The target is the ribonuclease P protein component from candidate division KSB1 bacterium.

Target sequence: MTNEARRRHGLPKAEILRGTKRFQELFETGRHQRGQLVDMVWMKAGRRQVAFATSRRVKRAVQRNAIKRRLREAYRLEQHAFAAGAAIIFIGHARILEADFEAVRAGMRKLARVLSAAGN
Starting binder, a 71-residue minibinder: QFNFTAANYEKLREIARKFSAEALAQEMREKAREAGVDPRTLRNFLKVFREADDEEKVDVFLGFLDWVRAQ

Computed backbone of the complex, before any changes:
């Protein structure tokens, strides 16, 4: 992978949603879209901001971290499908652990289409 | 009540599954009209809805209801 390709698929630190208050505000007031492997909670924002979480049904830390890694990697590869003006929490289901990674990516693209439809 | 708790969401999903795709799409149009949603935005949501598989259609529908109520 070239340096240019790495930069195009990198996840800039400025796009990482930070702060407990911002996370809670989004979770409480944001729009919710469920999917088969990935849900999103989102709202309009001045710039794109993302966070990754695991369904509360998944209790084991190893599994929770594995789900978050797969979400982060799928988003990194699909990030250009998402509109710039949204803050998003992606929530991964347990089924991600058994899903083909391409299915997780497809789930991300479906969420991006909903975001686009809302005129973001 | 517009909250989508896990228990409440599953009840809403069960209810929505009893309706045809056409009936759900008609409800989307009515809610959009009532809320004054831009026709282009409604068209885009309906496209996502039509292209989704059967189980996903219900989730797209419920996501749209959540979104439109916030408008």
């Amino acid at each position: 992978m070239t340096n240019e390709a790495r930069r195009r698929h990198g996840l800039p630190k400025a796009e990482i949603l930070r702060g407990t208050k911002r996370f809670q505000e989004l979770f409480e007031t944001g729009r919710h879209q469920r999917g088969q492997l990935v849900d999103m909670v989102w709202m309009k924002a001045g710039r794109r901001q993302v966070a990754f979480a695991t369904s509360r049904r998944v209790k084991r830390a190893v599994q929770r971290n594995a789900i978050k890694r797969r979400l982060r990697e799928a988003y990194r590869l699909e990030q250009h499908a998402f509109a710039a003006g949204a803050a998003i929490i992606f929530i991964g289901h347990a089924r991600i652990l058994e899903a083909d990674f391409e299915a997780v990516r497809a789930g991300m693209r479906k969420l991006a289409r909903v975001l686009s439809a809302a005129g973001n | 009540q517009f909250n989508f708790t896990a228990a409440n969401y599953e009840k809403l999903r069960e209810i929505a599954r009893k309706f045809s795709a056409e009936a759900l799409a008609q409800e989307m149009r009515e809610k959009a009209r009532e809320a004054g949603v831009d026709p282009r935005t409604l068209r885009n949501f309906l496209k996502v809805f039509r292209e989704a598989d059967d189980e996903e259609k219900v989730d797209v529908f419920l996501g749209f209801l959540d979104w439109v109520r916030a408008q």

Structures and outcomes here are computed, not measured: each call on binding reflects how a structure prediction model judged the interface.

## Trial 1: R17S

Q: The first template is the starting design. R17 lies in the binder's helix 1. Should the R17S variant be considered a downgrade?

A: No, it is predicted to be essentially a lateral move, and the template stays as it was. R17 has no lasting contact with the target, and neither does S17. That probably explains the small effect: a side chain that meets nothing has little to lose. Elsewhere, binder D53 forms a salt bridge with target K110, but no clear gain is predicted with it.

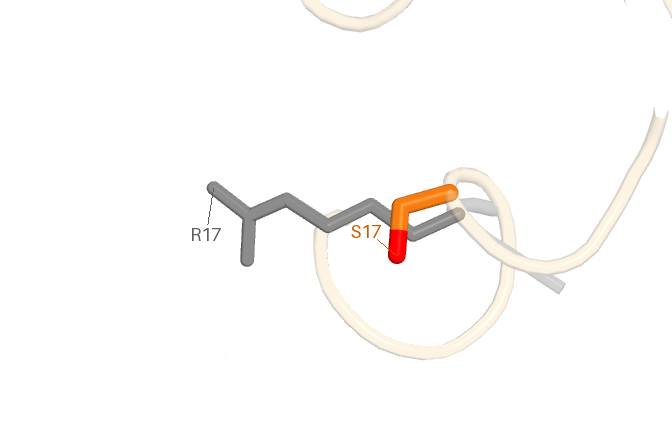
Close-up of R17S, with the old side chain in gray and the new one in orange; no target residue, which would be blue, is close enough to be drawn. These views use one predicted model apiece and draw its polar contacts as dashes; the text goes by what most predictions agree on, which may be fewer bonds.

## Trial 2: F4N, F45V and D59K

Q: F4 is in a loop, F45 in helix 3 and D59 in helix 4. If the binder carried all three mutations, would its binding to the target get stronger?

A: No, it is predicted to weaken badly, so the template is kept. In the template, F4's backbone hydrogen-bonds to target R34, F45 rests on target A117 and A118, and D59 lies against R34 while its backbone hydrogen-bonds to Q33. The variant gives no reliable modelled complex, so its new contacts can't be read. One plausible factor is K59, which would put a positive charge beside positive R34, but the three mutations can't be separated.

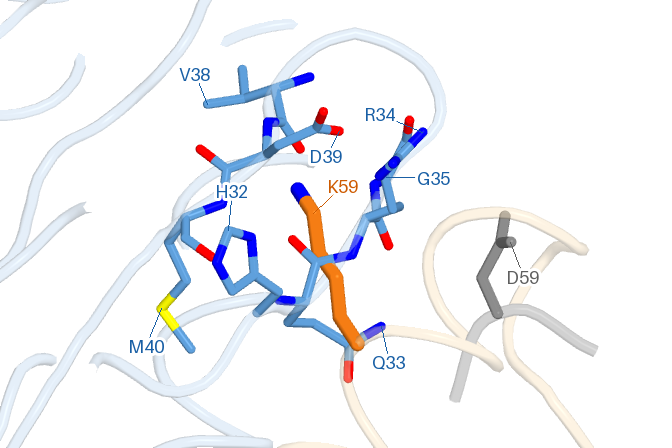
Close-up of D59K, laid onto the earlier design's pose, with target residues including H32, Q33, R34 and G35.

## Trial 3: E56Y and G63N

Q: Both positions are in helix 4. Does this pair leave binding unchanged?

A: No, binding is predicted to go down, and by a lot. The template carries on without either mutation. There, E56 touches target Q36 and K110 and forms a salt bridge with K110, while G63 only lightly meets H32 and Q33. The model can't place the variant dependably. Tyrosine has no negative charge to offer K110, which may contribute, though G63N could be just as much to blame.

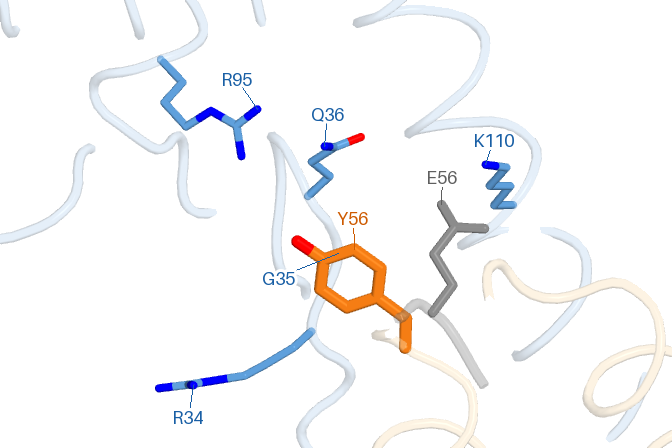
Close-up of E56Y, with target residues R34, G35, Q36, R95 and K110.

## Trial 4: Y9E and V48M

Q: Y9 is in helix 1 and V48 in helix 3. What's the likely effect of changing both?

A: Likely a large loss in binding, by prediction, and neither mutation is kept. Y9 lies against target R34, and V48 against target R113. With both replaced, no trustworthy interface emerges. Glutamate might look attractive beside an arginine, but it gives up tyrosine's aromatic ring, which may matter more here. V48M came along too, so that stays a guess.

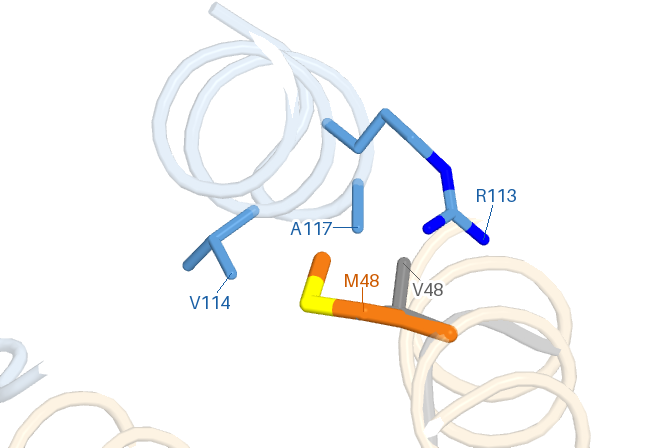
Close-up of V48M, laid onto the earlier design's pose, with target residues R113, V114 and A117.

## Trial 5: R13H, F19Q and K47Q

Q: R13 is in helix 1, F19 in a loop and K47 in helix 3. Is this trio something I'd regret ordering, binding-wise?

A: No, it is predicted to improve binding, and all three mutations enter the template. R13 and F19 have no lasting target contact before or after. K47 sits near target R113, positive beside positive, and neutral Q47 removes that clash of charges, which may help. Other contacts shift as well: binder E10 gains a salt bridge with target R34, F4 loses its backbone hydrogen bond to R34, and binder R69 ends up near like-charged target R31. The gain belongs to the set, not to any one mutation.

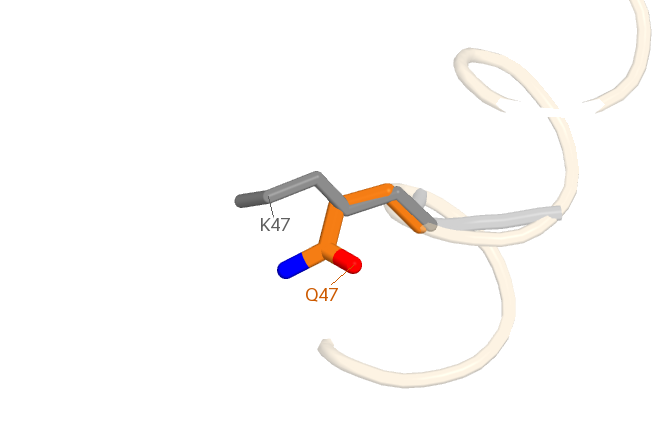
Close-up of K47Q; no target residue is close enough to be drawn.

## Trial 6: G63A

Q: This mutation adds a single methyl group in helix 4. Should the G63A variant be considered a downgrade from the template?

A: Yes, a severe one, by prediction, so G63 stays. The glycine has only slight contact with target H32 and Q33, yet with alanine the modelled complex loses its dependable arrangement. The likely reason is size: this spot may have no room for even a small side chain. Here the mutation stands alone, so the predicted loss is its own.

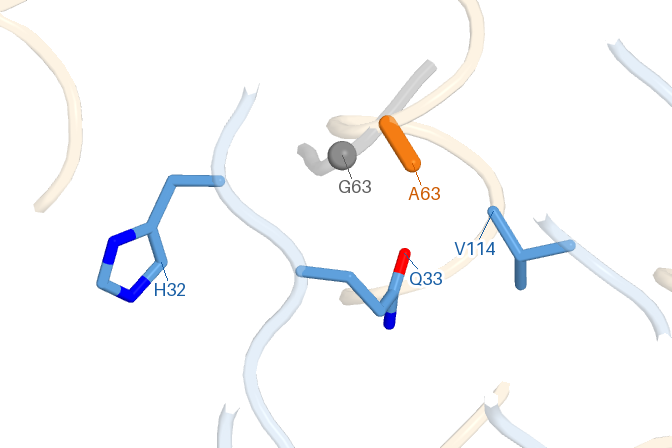
Close-up of G63A, with target residues H32, Q33 and V114.

## Trial 7: N44Q and D66N

Q: N44 is in helix 3 and D66 near the end of helix 4. If the binder carried both mutations, would its binding get stronger?

A: No, it is expected to become much weaker, and the template doesn't change. N44 touches target A117. D66 does far more: it forms a salt bridge with target R31, its side chain hydrogen-bonds to the backbone of H32, and its own backbone hydrogen-bonds to R31. The variant yields no pose worth trusting. Asparagine is close to aspartate in size but has no charge for R31, a likely part of the problem, although N44Q isn't ruled out.

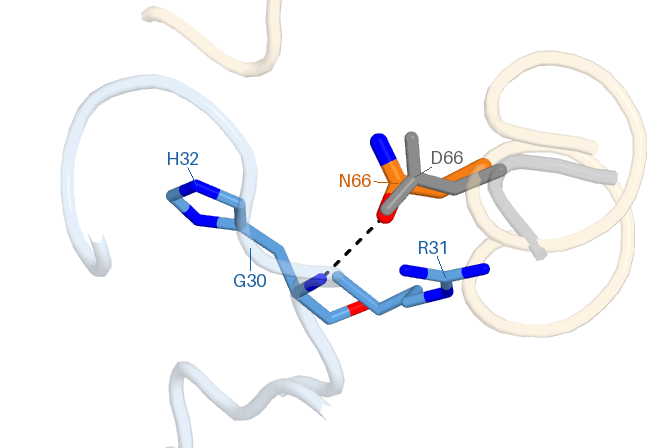
Close-up of D66N, with target residues G30, R31 and H32.

## Trial 8: F64V

Q: F64 is in helix 4. Does F64V leave binding unchanged?

A: No, binding is predicted to go down sharply, and F64 is retained. The contacts don't explain why: F64 only grazes target Q33, and the variant has no reliable interface to compare. Phenylalanine is larger than valine, so it may be supporting the binder itself rather than gripping the target.

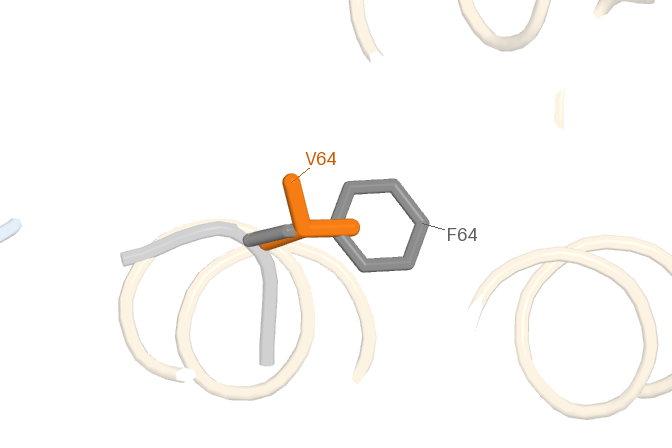
Close-up of F64V, laid onto the earlier design's pose; no target residue is close enough to be drawn.

## Trial 9: Y9V, F64E and D66F

Q: What's the likely effect of these three mutations, one in helix 1 and two in helix 4?

A: Likely a large loss in binding, as modelled, so the template stands. Y9 covers part of target R34, F64 has slight contact with Q33, and D66 holds R31 and H32. The model finds no settled complex for the variant. Swapping D66 for uncharged phenylalanine removes the partner for R31's positive charge, which probably hurts, but the shares of the three can't be told apart.

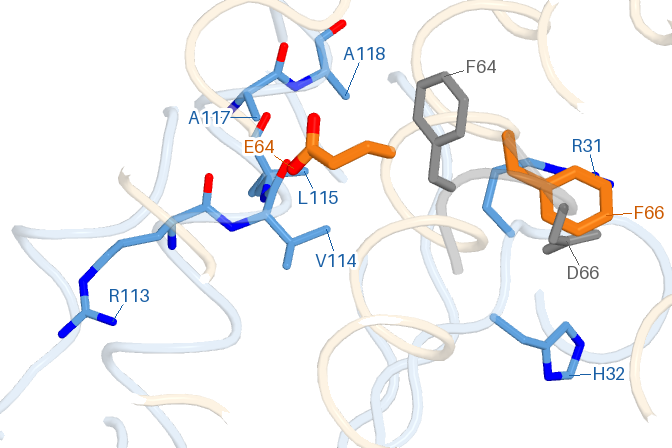
Close-up of D66F and F64E, laid onto the earlier design's pose, with target residues including R31, H32, V114 and A118.

## Trial 10: E10S and R69E

Q: E10 is in helix 1 and R69 near the end of helix 4. Is this pair something I'd regret ordering, binding-wise?

A: Probably; binding is predicted to get worse, though not drastically, and both mutations are dropped. E10 has a salt bridge with target R34, while S10 has no lasting contact. R69 sits near like-charged target R31, and E69 makes no steady contact either. Losing the E10 salt bridge is the likelier cause, since R69E removes an unfavorable pairing, but the two weren't tried apart.

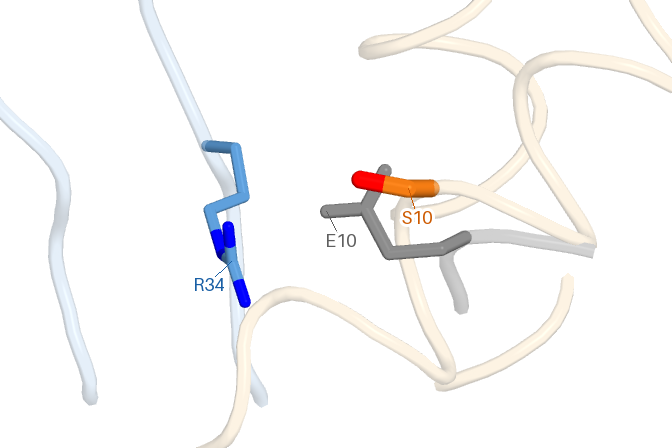
Close-up of E10S, with target residue R34.

## Trial 11: V60I and F64I

Q: Both positions are in helix 4, and both mutations keep the side chain nonpolar. Should this variant be considered a downgrade from the template?

A: Yes, a large one, by prediction, and the template is unchanged. V60 and F64 each make only slight contact with target Q33, too little to account for such a drop, and the variant has no dependable pose to inspect. Isoleucine keeps the greasy character but not phenylalanine's aromatic ring, which may matter at 64. V60I could also contribute.

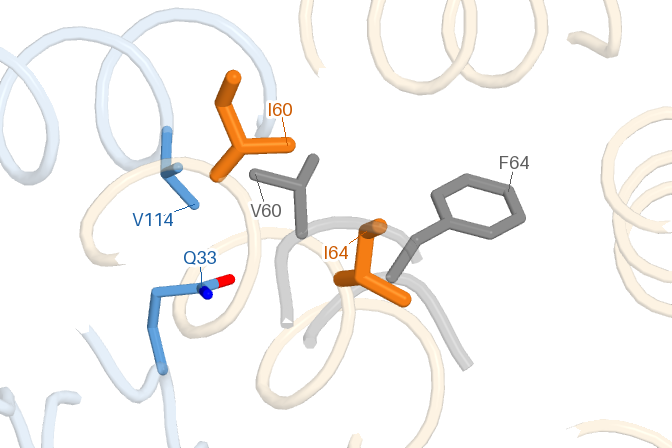
Close-up of V60I and F64I, laid onto the earlier design's pose, with target residues Q33 and V114.

## Trial 12: E55D, E56K and D59H

Q: All three positions are in helix 4. If the binder carried these mutations, would its binding get stronger?

A: No, it is predicted to weaken greatly, so none is carried forward. E55 touches target Q36; E56 touches Q36 and pairs with K110 in a salt bridge; D59 lies against R34, with its backbone hydrogen-bonded to Q33. No credible interface replaces these. K56 would set positive against positive at K110, a probable contributor, but E55D and D59H are tangled up in the result.

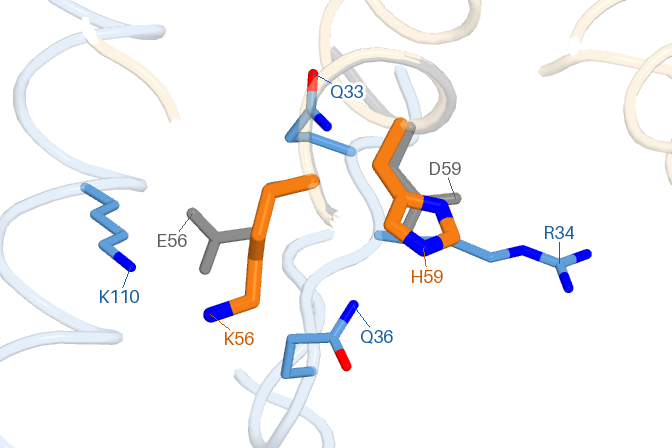
Close-up of D59H and E56K, laid onto the earlier design's pose, with target residues Q33, R34, Q36 and K110.

## Trial 13: T41S, F45L and E51Q

Q: These three are in helix 3. Do they leave binding unchanged?

A: No, binding is predicted to go down, again by a wide margin, and the template keeps its T41, F45 and E51. F45 rests on target A117 and A118, T41 brushes the same two alanines, and E51 lightly meets R113. The variant's complex can't be modelled with confidence. Leucine lacks the flat aromatic ring that F45 lays over the alanines, which may be part of it, but no single mutation can be blamed.

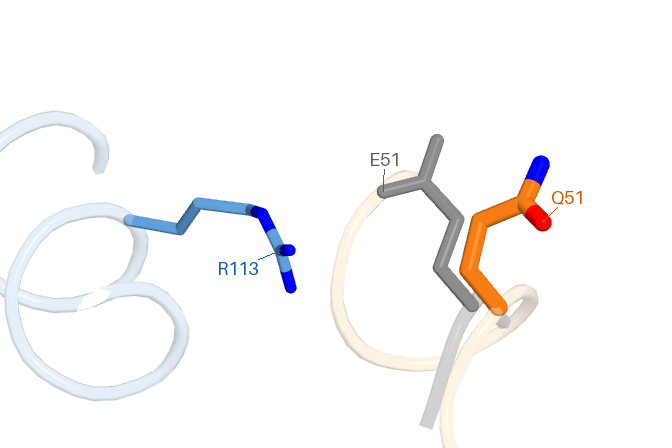
Close-up of E51Q, laid onto the earlier design's pose, with target residue R113.

## Trial 14: K31R and F45W

Q: K31 is in the binder's helix 2 and F45 in helix 3. What's the likely effect of this pair?

A: Likely a gain in binding, by prediction, and both mutations join the template. Position 31 of the binder has no lasting target contact as lysine or arginine. At 45, phenylalanine covers target A117 and A118, and tryptophan covers those two plus V114. A larger aromatic side chain burying more nonpolar surface is a reasonable explanation, although K31R wasn't tested separately.

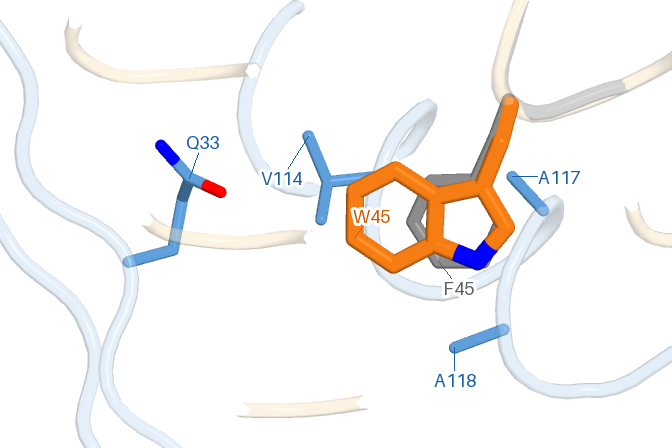
Close-up of F45W, with target residues Q33, V114, A117 and A118.

## Trial 15: E56D

Q: This mutation shortens an acidic side chain in helix 4. Is E56D something I'd regret ordering, binding-wise?

A: No, it is predicted to improve binding, and D56 enters the template. E56 touches target Q36 and K110, with a salt bridge to K110. D56 gives up Q36 but keeps the salt bridge. Neighboring E55 takes over at Q36, touching it and hydrogen-bonding to it through its backbone. The shorter acid may suit the site because it keeps the charge while leaving room for E55.

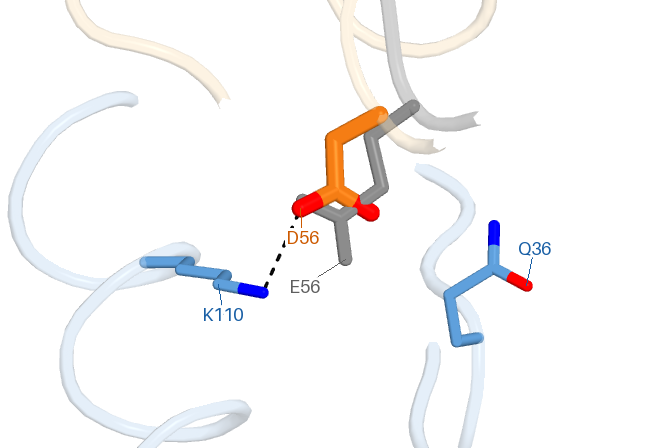
Close-up of E56D, with target residues Q36 and K110.

## Trial 16: D59I, V60M and D66Q

Q: All three positions are in helix 4. Should this variant be considered a downgrade from the template?

A: Yes, a major one, by prediction, and the template stays put. D59 lies against target R34 and its backbone hydrogen-bonds to Q33; V60 only skims Q33; D66 has its salt bridge with R31 and its hydrogen bond to the backbone of H32. None of this survives in a trustworthy form. Two of the three mutations remove a negative charge near a target arginine, which likely hurts, but their effects can't be separated.

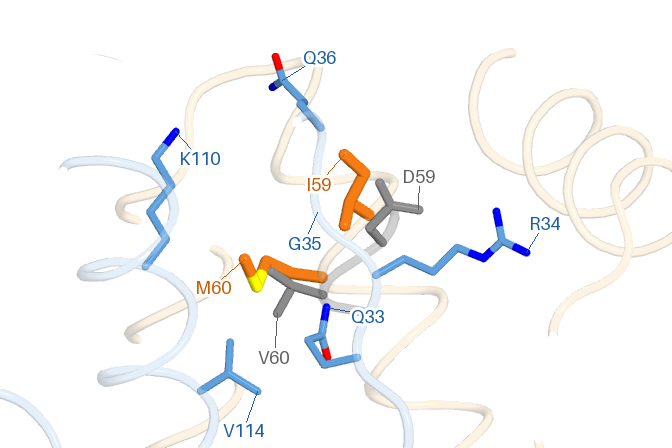
Close-up of D59I and V60M, with target residues including Q33, R34, Q36 and V114.

## The final design

The best design is the template after trial 15, carrying R13H, F19Q, K31R, F45W, K47Q and E56D. It is predicted to bind far better than the starting design.

Final binder sequence: QFNFTAANYEKLHEIARKQSAEALAQEMRERAREAGVDPRTLRNWLQVFREADDEDKVDVFLGFLDWVRAQ

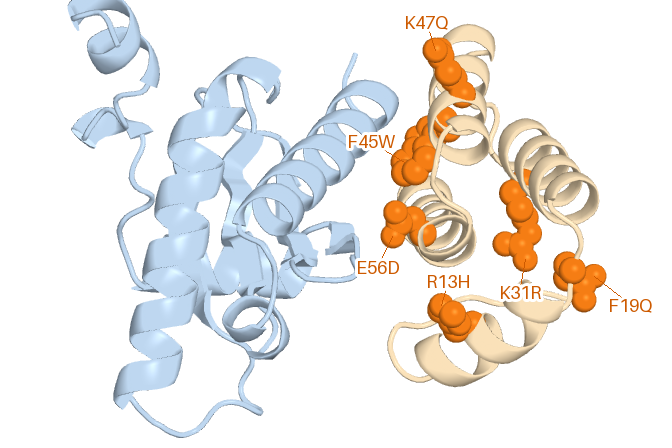
The whole final complex, with the target in pale blue, the binder in pale orange, and the side chains that differ from the start as orange spheres.

## What this target wants from a binder

The predictions favor acids facing the target's positive residues. D66 meets R31, E10 meets R34, and D56 and D53 meet K110. At 56, the shorter acid is favored on its own evidence, while tyrosine and lysine appear only in losing combinations. Every replacement tried at D66 and D59 also fares far worse, though always in company, so keeping both aspartates is prudent rather than proven.

Position 45 wants a broad aromatic side chain over V114, A117 and A118; the smaller valine and leucine appear only in variants that lose. Y9, against R34, is also best left aromatic, with the same caution. W67, which touches R31, W42 and A118, was never varied.

G63 should stay glycine and F64 phenylalanine: a single mutation at either is enough for a large predicted loss, even though their target contacts are slight.

What to avoid is added positive charge near R34, R113 or K110, and added bulk at 63. Positions with no target contact, such as 17, look more forgiving.